Nanobody design against a DUF1659 domain-containing protein from Veillonellaceae

An arginine in a loop of the target marks this site, offering both a charged side chain and a backbone open to hydrogen bonding. Beside it lie two strand methionines and a helical face rich in alanine and valine. The target is a DUF1659 domain-containing protein from Veillonellaceae, possibly one domain of it, and the binder is a 116-residue nanobody.

Target sequence: MKGGDRMRTQQVSAKMKVIMNRDGKSRTFTMSKLRSGAEAANVYTAAKAVSALQKGDLAAVHMVVDTKIEA

Starting binder: QVQLVESGGGLVQPGGRLRLSCAASGFTFSIFLMQWYRQSPGTERELVAAILIDFGYADYGDSVKGRFTISRDNAKTTVYLEMNSLKPEDTATYYCSAWADSREYWGRGTQVTVSS

The two are predicted to dock like this:
Amino acid sequence: MKGGDRMRTQQVSAKMKVIMNRDGKSRTFTMSKLRSGAEAANVYTAAKAVSALQKGDLAAVHMVVDTKIEA
Amino acid sequence: QVQLVESGGGLVQPGGRLRLSCAASGFTFSIFLMQWYRQSPGTERELVAAILIDFGYADYGDSVKGRFTISRDNAKTTVYLEMNSLKPEDTATYYCSAWADSREYWGRGTQVTVSS
């Protein structure tokens, strides 16, 4: 085994927070259980779909990722 | 080569039910979002339901919430729309769309008519 191959990261969990304006109020939708390797463009597109269904104006999208660093 | 094919549309009485299918084939990139839209003549397309593959999450427009259910098969190549308690205002052409590799792909649509 090579020493350089021992350092690695593992995504433990991830979620998307969709912040939208609806009826003059800020609303936040949080979706957990994001599968590993989700790309930002895909997350943004999913957030646009959620905002459209909720009839809100998308204000911000956050991807919250918990990453474990291991030796 | 990329193809989305809707099926399951038809004529049904008010209060009835239908199950639409959207079969995806030819995709070389992972599909991360699939949606159902509908459109009546002279109107804009309405997003009806979405299934967010990366999150295992489904959501619905207010007009169909509680009556329609979006789901997918185990192979993740077919998406369904279970439509219950159908009303005349649900009459429309229903379109399936899929997002893969930052592109949106569309099917040709299937007609649903709810009438006595």

Every structure and every effect on binding described here comes from computation, not experiment. Numbering runs sequentially along each chain, without an antibody scheme. Each trial modifies the parent, the best design up to that point, and substitutions are always in the binder.

Trial 1. Leucine goes in place of Gln35, a CDR1 residue that only grazes target Ala49. The substitution is predicted to render the binder more potent, and the variant becomes the parent. Leucine also just grazes Ala49, so contacts do not explain the gain, though a nonpolar side chain may sit more comfortably beside this helix.

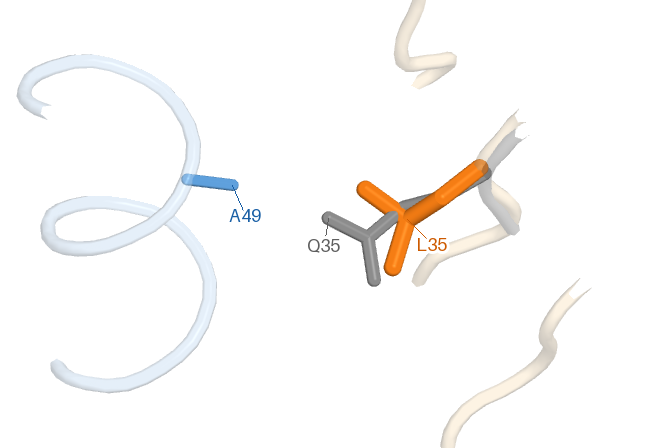
Leucine in place of Gln35 near target Ala49, with the old side chain gray, the new one orange and target residues blue. Each close-up shows one of several predicted models, with close polar atoms joined by dashes; the text follows the consensus of the predictions, so the two can differ.

Trial 2. Tyrosine replaces Phe32, glutamate Asp54 and serine Asp101. In CDR1, Phe32 rests on target Asn42 and Thr45; in CDR2, Asp54 holds target Arg35 by a salt bridge and a backbone hydrogen bond; in CDR3, Asp101 has no steady contact. One would expect this variant to bind far more weakly than the parent. No reliable pose emerges, and the loss cannot be assigned to one substitution.

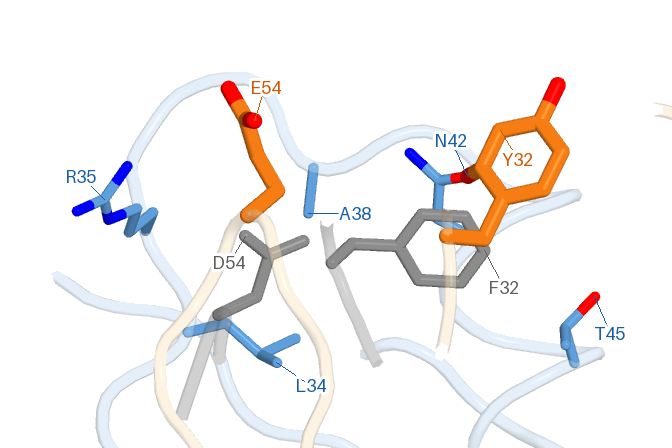
Tyrosine in place of Phe32 and glutamate in place of Asp54, with target Arg35, Asn42 and Thr45.

Trial 3. Within CDR2, valines replace Leu52 and Phe55, and tryptophan replaces Tyr57. Leu52 touches target Ala46 and Val50, Phe55 target Met16, Met31 and Leu34, and Tyr57 target Met31 and Ser32. Carrying these substitutions, the design is probably a much weaker binder. Val52 and Trp57 both meet Met31, but Val55 merely brushes the target loop, so an underfilled hydrophobic patch may contribute.

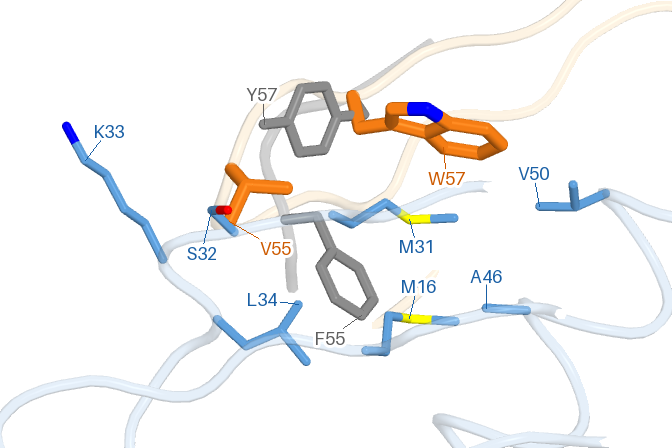
Valine in place of Phe55 and tryptophan in place of Tyr57, with target Met16, Met31 and Leu34.

Trial 4. Valine replaces Ala50, which grazes target Leu53, and leucines replace Asp54, the partner of target Arg35, and Asp59, which touches target Leu53 and hydrogen-bonds to target Gln54. These CDR2 substitutions render the binder more potent in the prediction, and all three are carried forward. Binder Val50 now packs against Leu53, and Leu59 against target Met31, Val50 and Leu53. Leu54 gives up the salt bridge, keeps the backbone bond and reaches target Asn42 and Val43. Together they plausibly cover nonpolar surface better than an alanine and two carboxylates can.

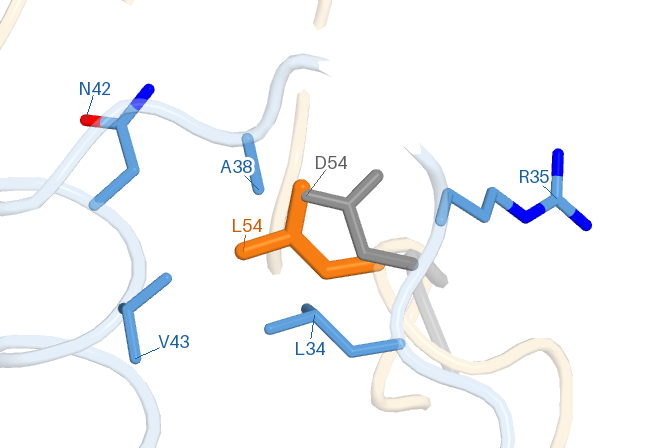
Leucine in place of Asp54, with target Arg35, Asn42 and Val43.

Trial 5. Methionine goes in place of Leu33, which lies against target Thr45. One would expect the variant to bind more weakly than the parent. Met33 touches more of the target helix, adding Ala46 and Ala49, while binder Leu52 shifts from target Val50 to Ala46. The longer side chain may disturb neighboring packing.

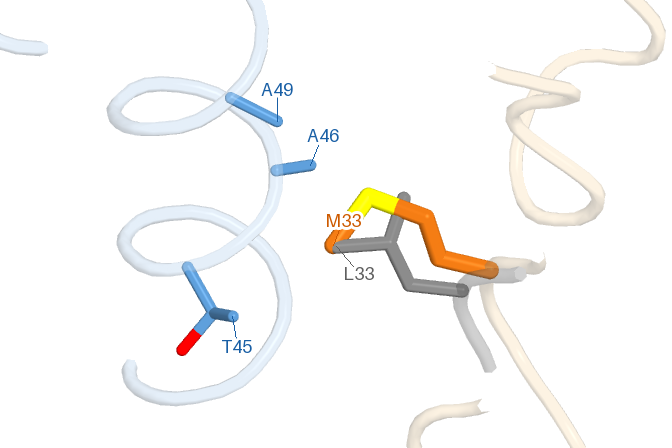
Methionine in place of Leu33, with target Thr45, Ala46 and Ala49.

Trial 6. Glycine replaces Phe32, and tyrosines replace Phe55 and the CDR3 residue Trp99. Phe32 and Trp99 both lean on target Thr45, while Phe55 covers the target's methionines and Leu34. The result is probably a far weaker binder. It has no dependable pose; lost helix packing and a hydroxyl in the hydrophobic patch are both possible causes.

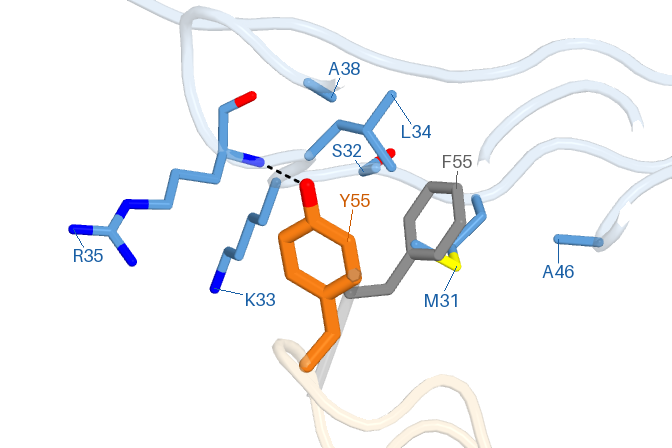
Tyrosine in place of Phe55, with target Met31, Leu34 and Ala46.

Trial 7. Asparagine goes in place of Leu33, the neighbor of target Thr45. The substitution is computed to leave the binder about as potent as the parent, which stays. Asn33 scarcely reaches Thr45, and binder Phe32 loses its helix contacts while binder Leu47 and Leu52 gain others. Leucine's own packing here appears dispensable.

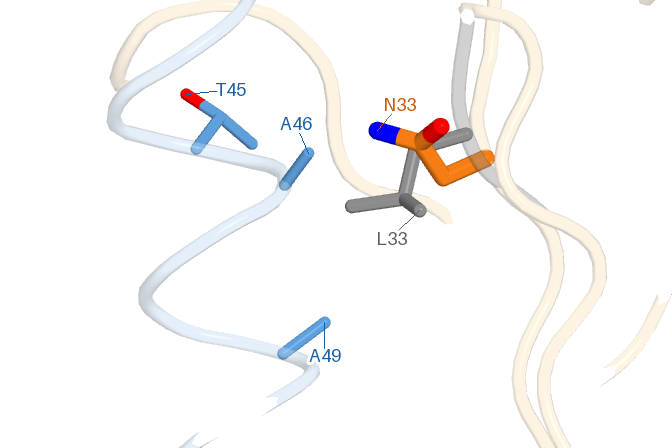
Asparagine in place of Leu33, with target Thr45, Ala46 and Ala49.

Trial 8. Leucine replaces Phe32, on target Asn42 and Thr45, and tryptophan replaces Leu54, which touches target Asn42 and Val43 and bonds to the Arg35 backbone. One would expect much weaker binding. Leu32 keeps its predecessor's contacts, but Trp54 touches only target Ala38, and binder positions 53 and 54 both lose their hydrogen bonds to Arg35. The indole may be too large, although it is not tested alone.

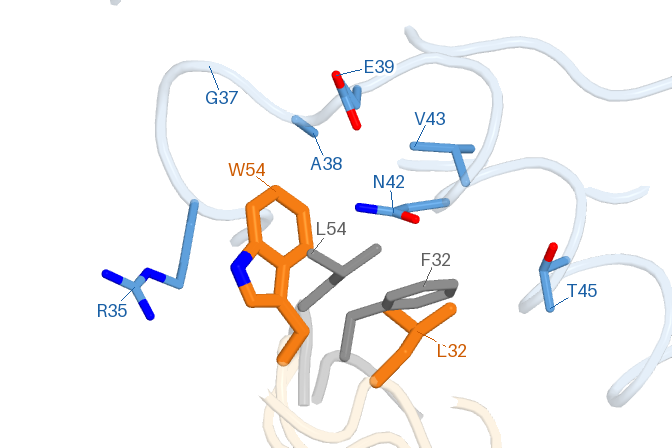
Tryptophan in place of Leu54 and leucine in place of Phe32, with target Arg35, Ala38 and Asn42.

Trial 9. Threonine replaces Phe32 and tryptophan replaces Leu33, both of which face target Thr45. With this pair, the design is probably a far weaker binder than the parent. The model cannot place it with confidence. Crowding of the helix by tryptophan is one possible explanation.

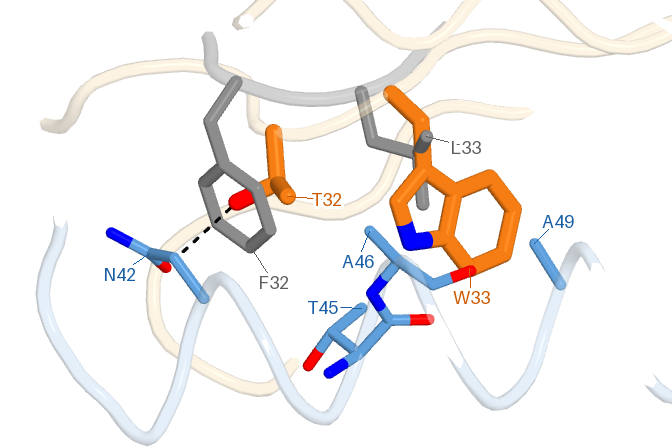
Tryptophan in place of Leu33 and threonine in place of Phe32, with target Asn42, Thr45 and Ala49.

Trial 10. Alanine returns in place of Val50, on target Leu53, and aspartate in place of Leu54, beside target Arg35. Phenylalanine also replaces Tyr57, which touches target Met31 and hydrogen-bonds to the backbone of target Ser32. The set is predicted to render the binder far less potent. No convincing pose remains, perhaps because nonpolar packing and a hydrogen bond are removed together.

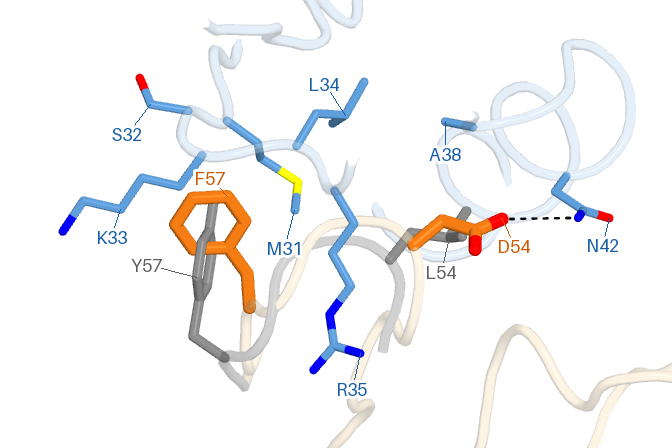
Aspartate in place of Leu54 and phenylalanine in place of Tyr57, with target Met31, Ser32 and Arg35.

Trial 11. Isoleucine replaces Leu52, on target Val50; tyrosine replaces Ile53, whose backbone bonds to target Arg35; and tryptophan replaces Phe55 on the hydrophobic patch. One would expect this variant to bind more weakly. Trp55 keeps the patch and adds target Val43, and Ile52 moves to target Met31. However, Tyr53 has no steady contact and binder Leu54 loses its backbone bond and packing, suggesting that the bulkier loop sits differently.

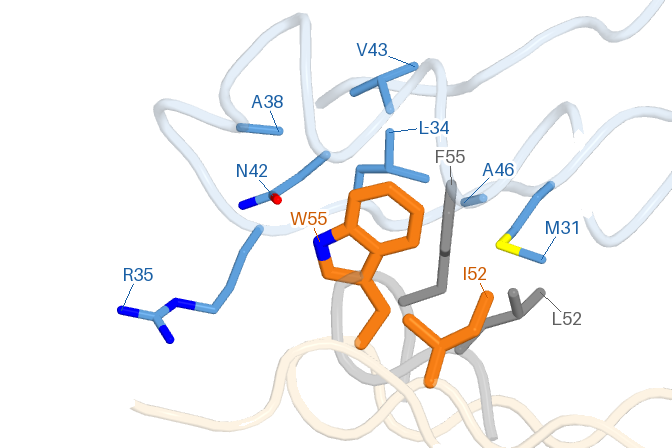
Tryptophan in place of Phe55 and isoleucine in place of Leu52, with target Met31, Leu34 and Val43.

Trial 12. Serine alone goes in place of Phe55, which contacts target Met16, Met31 and Leu34. Carrying it, the design is probably a much weaker binder. No trustworthy pose is found, presumably because a small polar side chain cannot cover these residues as the ring does.

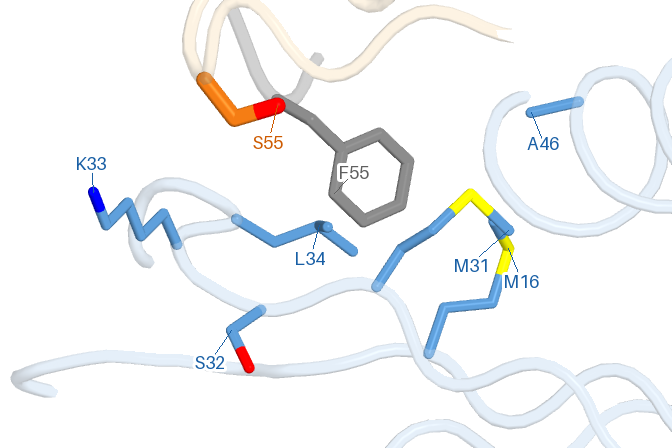
Serine in place of Phe55, with target Met16, Met31 and Leu34.

Trial 13. Isoleucine goes in place of Phe55, on the same patch. This substitution renders the modelled binder far less potent. The pose is again uncertain, so hydrophobicity alone seems insufficient; the patch probably needs the reach and flat face of an aromatic ring.

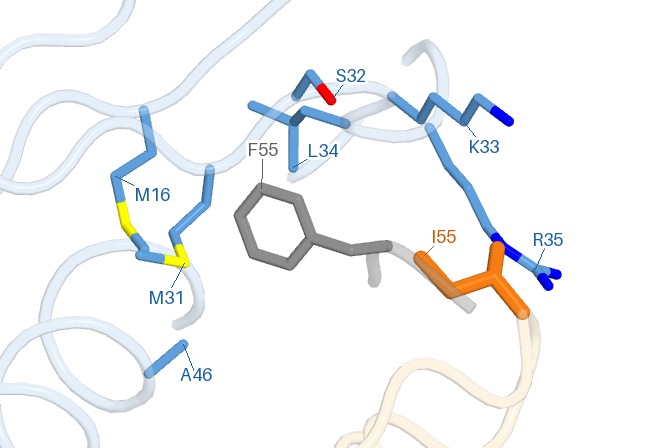
Isoleucine in place of Phe55, laid onto the parent's pose, with target Met16, Met31 and Leu34.

Trial 14. Glycine replaces Leu35, near target Ala49; threonine replaces Leu52, on target Val50; and glutamate replaces Leu59, on target Met31, Val50 and Leu53. One would expect far weaker binding than the parent's. The variant lacks a credible pose. Stripping three leucines from a nonpolar interface is a likely cause, with their shares unknown.

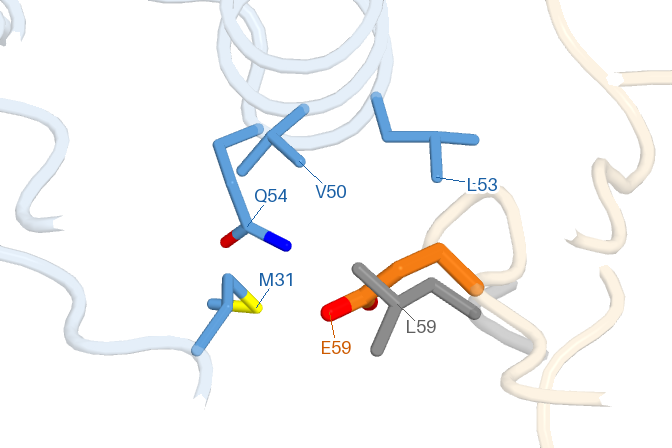
Glutamate in place of Leu59, laid onto the parent's pose, with target Met31, Val50 and Leu53.

Trial 15. Histidine replaces Phe32, on target Asn42 and Thr45; leucine replaces Val50, on target Leu53; and proline replaces Phe55 on the patch. The design is probably a much weaker binder. His32 hydrogen-bonds to Asn42 and Leu50 touches more of the helix, but Pro55 retains only target Leu34. Losing both methionine contacts may outweigh those additions.

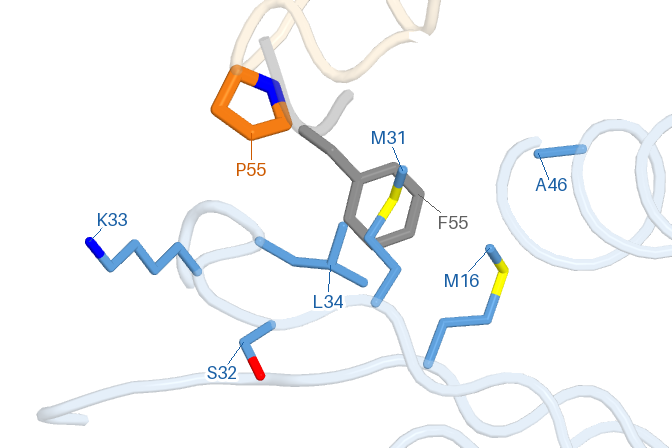
Proline in place of Phe55, with target Met16, Met31 and Leu34.

Trial 16. In CDR1, serine replaces Phe29, which has no steady contact, and asparagine replaces Phe32, on target Asn42 and Thr45. The pair is predicted to render the binder more potent, and this variant becomes the parent. Ser29 stays clear of the target, while Asn32 hydrogen-bonds to the Asn42 backbone and binder Leu54 adds packing with target Leu34 and Arg35. The new bond may help, but neither substitution is isolated.

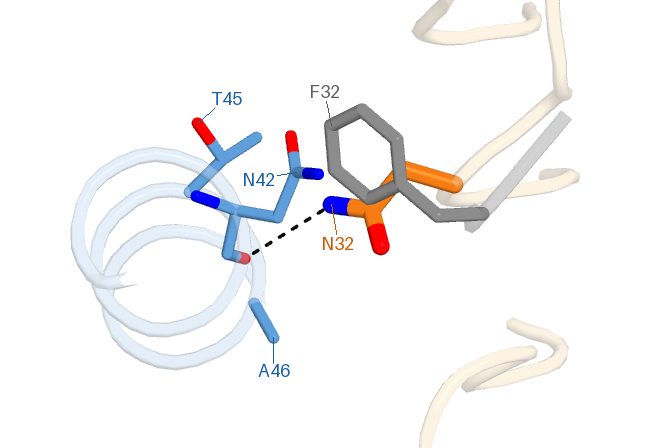
Asparagine in place of Phe32, with target Asn42, Thr45 and Ala46.

Trial 17. Glutamate replaces Leu54, now nestled among target Leu34, Arg35, Ala38, Asn42 and Val43, and serine replaces Asp101, which has no steady contact. One would expect the variant to bind far more weakly. Glu54 touches only Arg35, without a salt bridge or the backbone bond, and binder Glu46 loses its salt bridge to target Lys55. Ser101 stays away from the target, making position 54 the likelier cause.

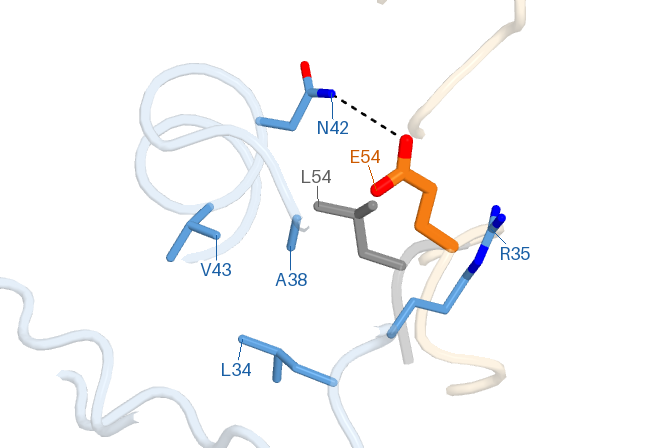
Glutamate in place of Leu54, with target Leu34, Arg35 and Val43.

Trial 18. Phenylalanine goes in place of Leu33, which touches target Thr45 and Ala46. Carrying it, the design is probably a far weaker binder. No firm pose is obtained. Since asparagine is tolerated here while methionine and aromatic variants fare worse, space against the helix seems limited.

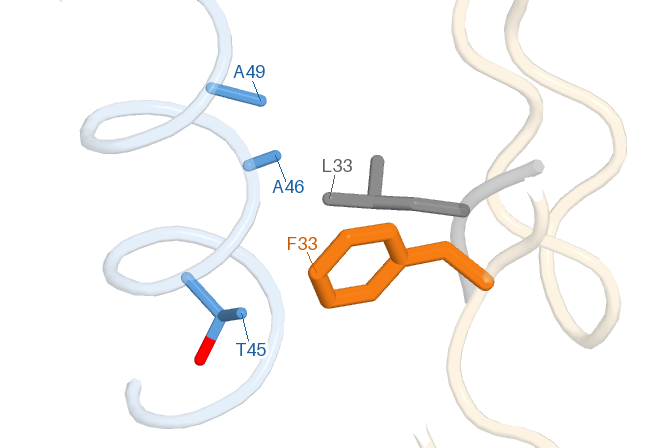
Phenylalanine in place of Leu33, with target Thr45, Ala46 and Ala49.

Trial 19. Phenylalanine goes in place of Tyr57, which packs against target Ser32 and hydrogen-bonds to its backbone. The substitution renders the binder less potent in the prediction. Phe57 rests on target Met31 instead and makes no such bond, suggesting that the tyrosine hydroxyl helps position CDR2.

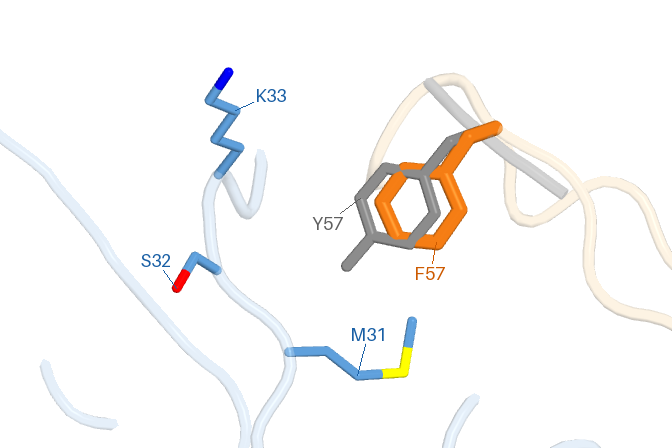
Phenylalanine in place of Tyr57, with target Met31, Ser32 and Lys33.

The best design overall comes from trial 16 and carries Ser29, Asn32, Leu35, Val50, Leu54 and Leu59. Its modelled interface is confident, and it is predicted to bind far more tightly than the starting nanobody.

Final binder: QVQLVESGGGLVQPGGRLRLSCAASGFTSSINLMLWYRQSPGTERELVAVILILFGYALYGDSVKGRFTISRDNAKTTVYLEMNSLKPEDTATYYCSAWADSREYWGRGTQVTVSS

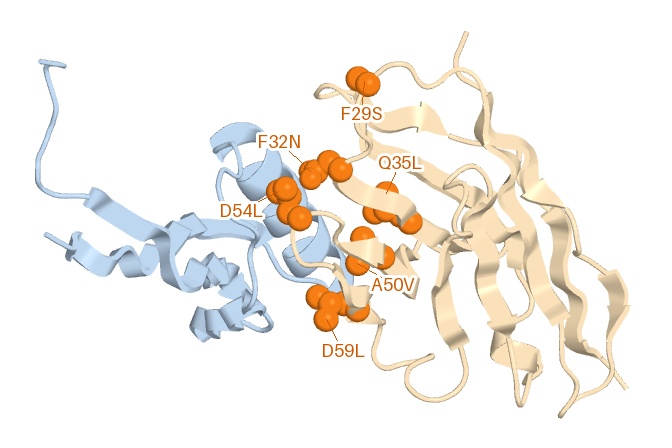
The whole final complex, with the target pale blue, the binder pale orange and side chains that differ from the start as orange spheres.

For this target, the predictions favor an interface built on CDR2. Binder position 55 wants phenylalanine over target Met16, Met31 and Leu34, and position 57 wants tyrosine bonded to the Ser32 backbone. At position 54, the best design has a leucine that packs between the target's loop and helix while keeping the backbone bond to Arg35.

Along the target helix, the predictions favor nonpolar side chains at binder positions 35, 50 and 59, a modestly sized one at 33, and asparagine at 32 alongside serine at 29. Support for positions 29, 32, 50, 54 and 59 comes only from combined substitutions. Binder Leu47, Trp99 and the Glu46 salt bridge to target Lys55 complete the interface but are not tested singly. The predictions argue against small or aliphatic residues at 55, long or aromatic ones at 33 and, less certainly, tryptophan at 54 or acids at 54 and 59, even with target Arg35 nearby.